# Mutating a nanobody against an Actinomycetes tautomerase family protein

An arginine stood out on the helical face of the target, a tautomerase family protein from an Actinomycetes bacterium. There it met an aspartate, a phenylalanine and polar side chains of the starting nanobody.

Target sequence: MPYTKVYATAGRTPEQKQALMAAVHRGLVDGAGIPDWDKQIRLFEFGPDDMLLPDTDDYASYLLIEVTGYPRSLEVKRDLYASLVTQLETVGVDRKDTKIIYFDIQPDSWGVQGGRAGSDVAAEAAAGADTGWSAKY

Starting nanobody: QVQLQESGGGLVQAGGSLRLSCAASGSISGLYSMTWYRQAPGKQREWVATMTNKGSIAYASSVEGRFTLSRDNAKNTVYLQMNSLKPEDTAVYYCNLFNGLEDYWGQGTQVTVSS

All structures and binding changes here were computed, not measured. Numbering is sequential along each chain, rather than by an antibody scheme. Mutations were always in the binder, and each design was compared with the template, the best design up to that point.

## T35N and F98V

In CDR1, Thr35 grazed target Gln87, while Phe98 in CDR3 packed against that arginine, Arg26. Under T35N with F98V, the predicted interaction was strongly disfavoured. No reliable pose emerged. Valine probably could not cover the arginine's flat guanidinium group as a ring could, though T35N may have contributed.

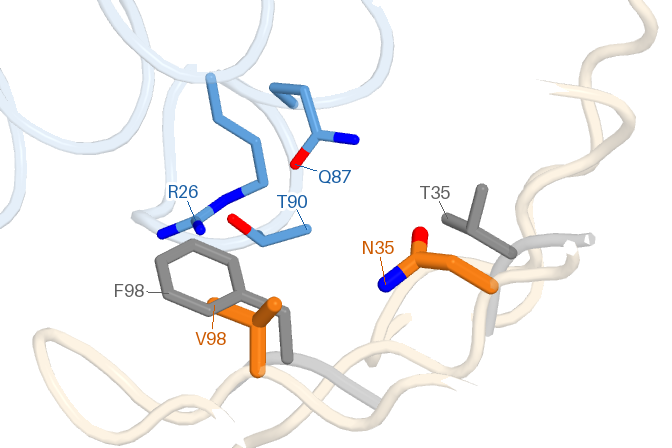
F98V and T35N near target Arg26, Gln87 and Thr90, with old side chains gray, new ones orange and target residues blue. Throughout, dashed lines are the polar contacts of just the one model drawn; the text counts only contacts that most of the models share.

## L31P and Y59H

Leu31 in CDR1 rested on target Thr90, and Tyr59 in CDR2 brushed target Asp79. Under L31P with Y59H, predicted affinity went up, and this became the template. Both contacts persisted, and binder Ser61 gained packing against target Glu75. Neither mutation could be credited alone.

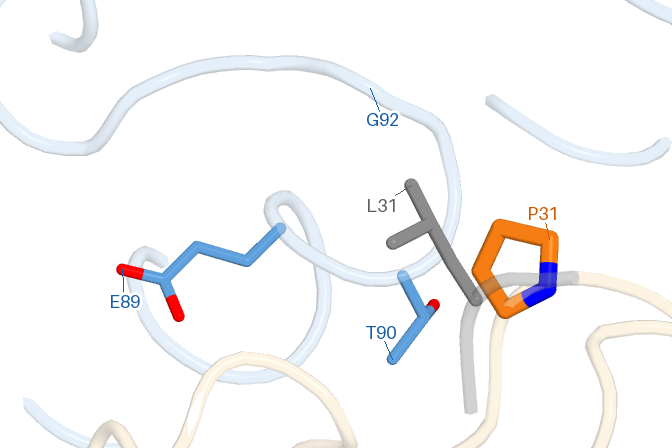
L31P near target Glu89, Thr90 and Gly92.

## P31L and S56R

Pro31 lay against target Thr90, and Ser56 in CDR2 hydrogen-bonded to target Glu89. The modelled effect of P31L with S56R was a large reduction in binding, without a dependable pose. Arginine might have paired with Glu89, but its length and the nearby target Arg95 may have opposed it.

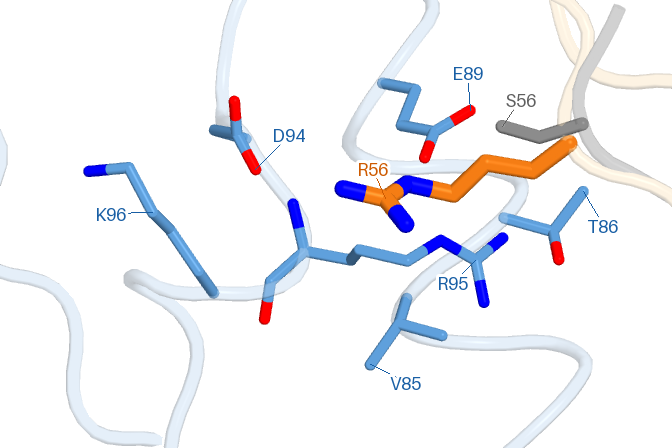
S56R laid onto the earlier pose, near target Thr86, Glu89 and Arg95.

## T50V and S56W

Thr50 in CDR2 packed on target Thr86, near the bond from Ser56 to target Glu89. The prediction for T50V with S56W was, in short, much worse. The binder could not be placed confidently. Both mutations removed hydroxyls, and tryptophan may also have crowded the helix.

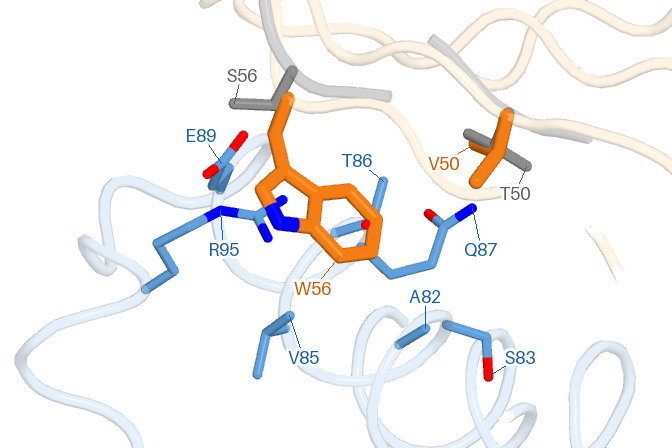
S56W and T50V laid onto the earlier pose, near target Thr86, Glu89 and Arg95.

## P31G and S33K

Pro31 contacted target Thr90, and Ser33 in CDR1 hydrogen-bonded to target Gln87. The P31G and S33K mutant was classed as strongly affinity-reducing in the prediction. Its pose was uncertain. Glycine may have loosened the loop, while lysine brought length and positive charge near target Arg26.

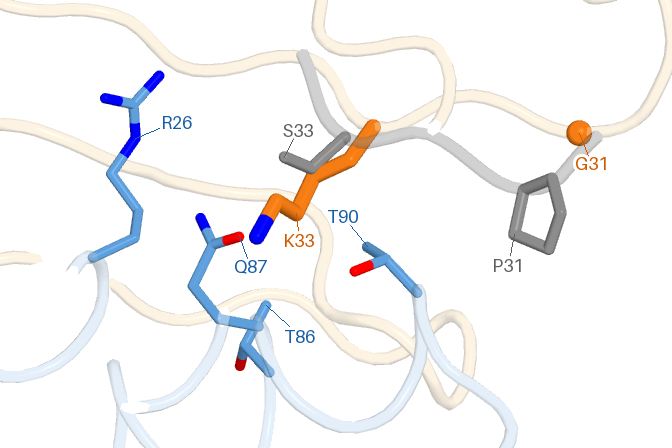
S33K and P31G laid onto the earlier pose, near target Arg26, Gln87 and Thr90.

## S33N and F98G

Ser33 bonded to target Gln87, and Phe98 covered target Arg26. Under S33N with F98G, the modelled interaction was heavily disfavoured. No convincing complex formed. Deleting the ring plausibly left a gap, though asparagine could also have been responsible.

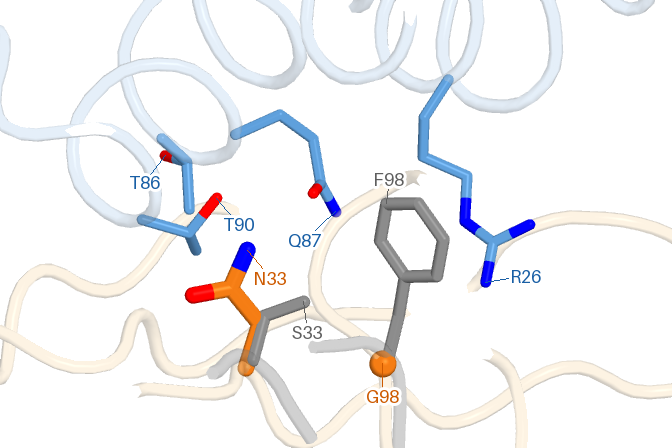
S33N and F98G laid onto the earlier pose, near target Arg26 and Gln87.

## Y32I and T50N

Tyr32 in CDR1 only skimmed target Thr90, whereas Thr50 sat against target Thr86. Under Y32I with T50N, predicted affinity fell sharply. The placement was again unreliable. Threonine's particular shape may have mattered, or Tyr32 may have supported its loop.

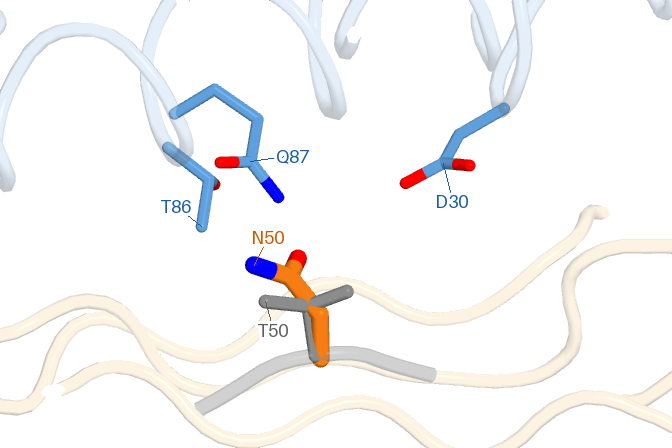
T50N laid onto the earlier pose, near target Asp30, Thr86 and Gln87.

## S56N and N96W

Ser56 hydrogen-bonded to target Glu89, and Asn96 in CDR3 had started out bonded to target Arg26. The computed effect of S56N with N96W was a severe reduction in binding, with no trustworthy pose. Both side chains grew, and tryptophan perhaps lacked room beside the arginine.

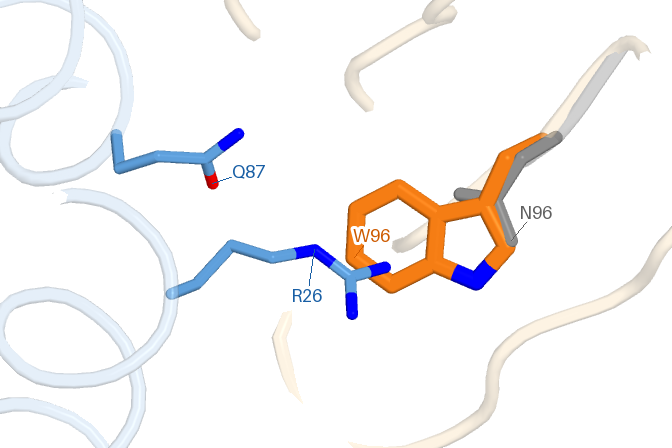
N96W laid onto the earlier pose, near target Arg26 and Gln87.

## A58L and D103E

Ala58 in CDR2 packed against target Ala82, and Asp103 in CDR3 formed a salt bridge with target Arg26. In brief, A58L with D103E was predicted to be far worse. No pose was well supported. Glutamate preserved the charge, so leucine crowding a close alanine contact seemed the likelier cause.

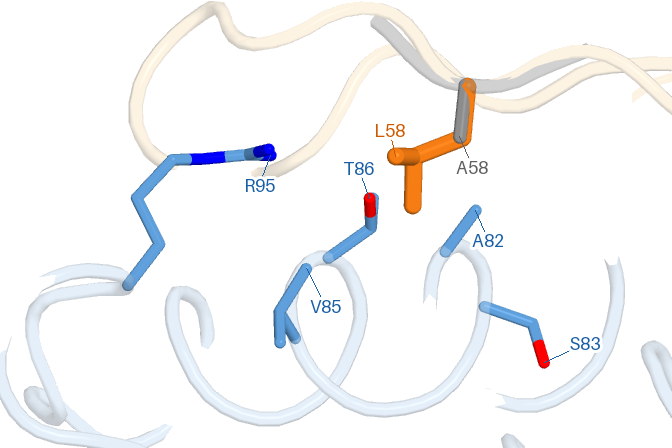
A58L laid onto the earlier pose, near target Ala82, Ser83 and Thr86.

## I57E and F98W

Ile57 in CDR2 had no consistent target contact, while Phe98 packed on target Arg26. The I57E and F98W mutant was classed as affinity-enhancing in the prediction and became the template.

Trp98 kept the arginine contact and reached target Ala22, Ala23, Thr90 and Val91. Glu57 lightly touched target Thr86 and Arg95. The larger ring probably filled a hydrophobic patch between the helices, but attraction between Glu57 and Arg95 could also have helped.

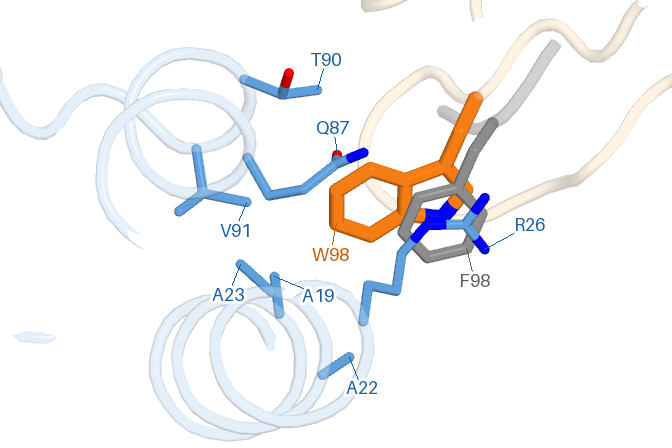
F98W among target Ala22, Ala23, Arg26, Thr90 and Val91.

## S33N and H59F

Ser33 bonded to target Gln87, and His59 grazed target Asp79. Under S33N with H59F, the predicted interaction was strongly disfavoured.

Asn33 lost the hydrogen bond, only brushing target Gln87 and Thr90, and binder Pro31 lost its packing on Thr90. Phe59 still skimmed Asp79. New bonds from binder Tyr37 to target Arg26 and binder Ser61 to target Glu75 did not compensate. The losses suggested a disturbed CDR1, without excluding a cost from H59F.

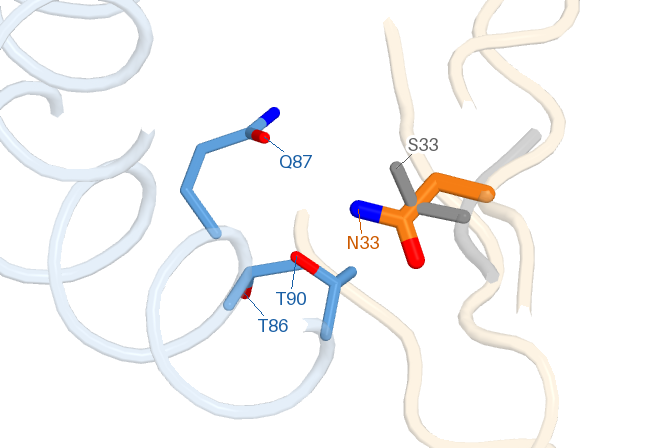
S33N near target Thr86, Gln87 and Thr90.

## S33Y

The template's Ser33 held its hydrogen bond to target Gln87. Under S33Y alone, predicted affinity dropped steeply, and no credible pose remained. Tyrosine also carries a hydroxyl, but much farther out. Together with the lysine and asparagine designs, this suggested room for only a small side chain.

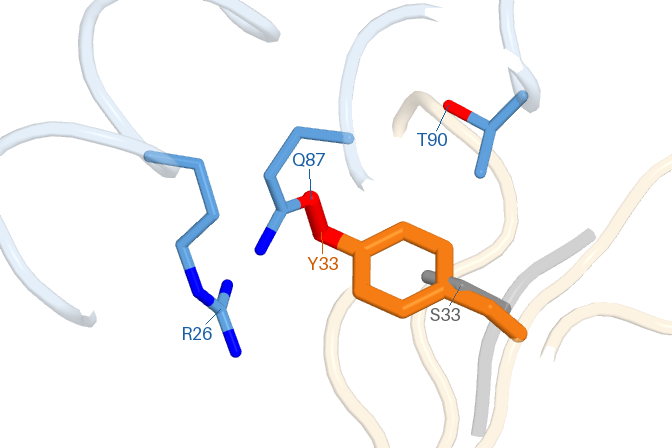
S33Y laid onto the earlier pose, near target Arg26, Gln87 and Thr90.

## Y32S

Tyr32 made only glancing contact with target Thr90. The modelled effect of Y32S was a reduction in binding. Ser32 kept that light touch, while binder Tyr37 gained a bond to target Arg26 and binder Lys54 one to the backbone of target Glu89. These contacts did not explain the decline; the ring may have helped shape CDR1.

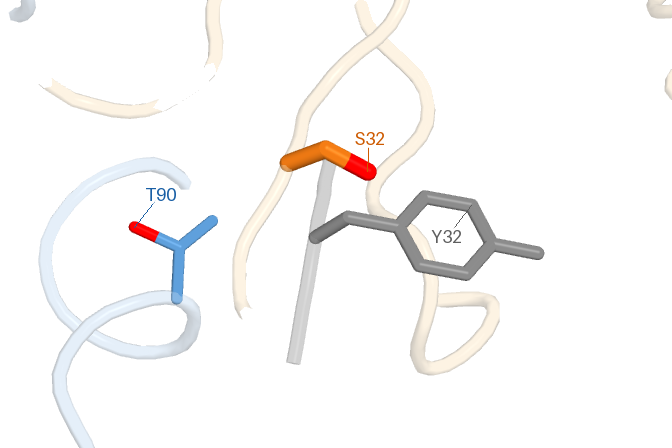
Y32S beside target Thr90.

## P31L

Pro31 packed on target Thr90. The prediction for P31L was, in a word, better, and it became the template.

Leu31 retained that packing. Binder Lys54 now lay against target Glu89, and binder Ser56 gained a bond to target Arg95, perhaps through a small shift in seating. Restoring leucine helped here, which hinted that Y59H had driven the earlier gain and S56R the earlier loss, although the backgrounds differed.

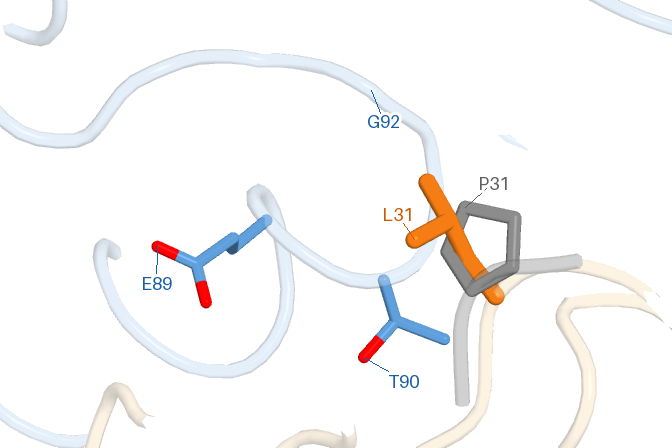
P31L near target Glu89, Thr90 and Gly92.

## T52N and D103E

Thr52 in CDR2 packed on target Thr86 and Glu89 and hydrogen-bonded to the latter, while Asp103 paired with target Arg26. The T52N and D103E mutant was classed as strongly affinity-reducing in the prediction.

Glu103 kept the salt bridge. Asn52 kept the Glu89 bond and Thr86 packing, adding a bond to Thr86's backbone. Binder Asn53 gained contacts with target Thr90, and binder Trp98 with target Gln87. However, the binder lost packing of Leu31 on Thr90, packing of Asn52 and Lys54 on Glu89, and the bond from Ser33 to Gln87. The rearrangement apparently cost more than it supplied.

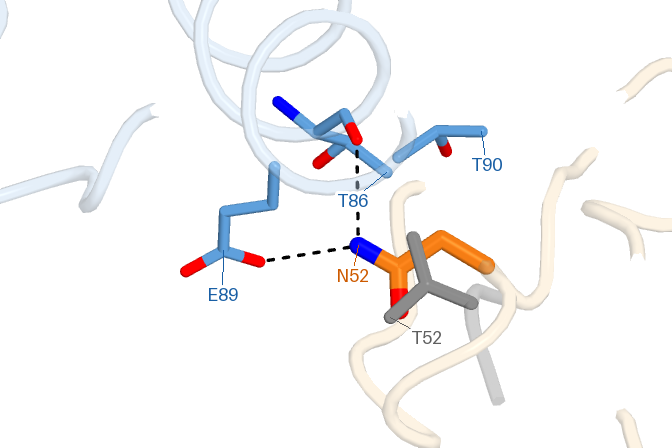
T52N near target Thr86, Glu89 and Thr90.

## What the predictions favoured for this target

The best design was the P31L template, which differed from the start by I57E, Y59H and F98W. It was predicted to bind far better than the start, with a confidently modelled interface.

Final nanobody: QVQLQESGGGLVQAGGSLRLSCAASGSISGLYSMTWYRQAPGKQREWVATMTNKGSEAHASSVEGRFTLSRDNAKNTVYLQMNSLKPEDTAVYYCNLWNGLEDYWGQGTQVTVSS

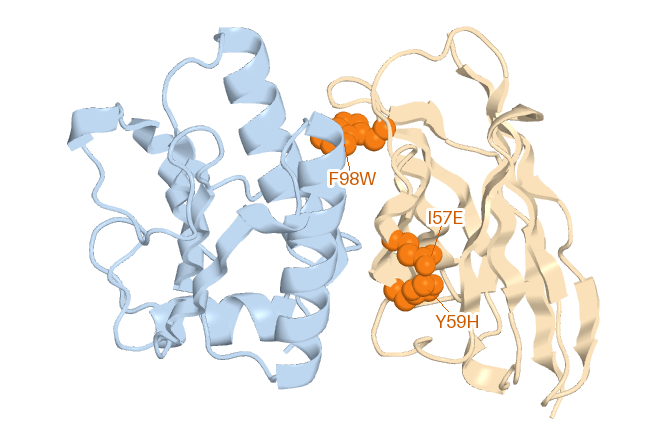
The final complex, with the target pale blue, the binder pale orange and side chains differing from the start as orange spheres.

The predictions favoured a large aromatic at binder position 98, covering target Arg26 and the neighbouring hydrophobic patch, with Asp103 supplying the salt bridge. Along the helix bearing target Ala82 to Thr90, they favoured compact binder residues: Ser33 for Gln87, Thr50 and Thr52 for Thr86, Ser56 for Glu89 and Arg95, and Ala58 for Ala82. In CDR1, leucine was preferred to proline at 31, and tyrosine to serine at 32.

The framework contacts were never mutated. They included binder Tyr37 and Trp47 on target Asp30, Ser61 on target Asp79, and Gln44 on target Gly132 and Trp133.

The changes to avoid were enlarging positions 33, 56 or 58, shrinking 98, and replacing the threonines at 50 or 52. Of these, only position 33 was tested alone. New hydrogen bonds were not enough to make a design better, especially when the CDR1 contacts were lost.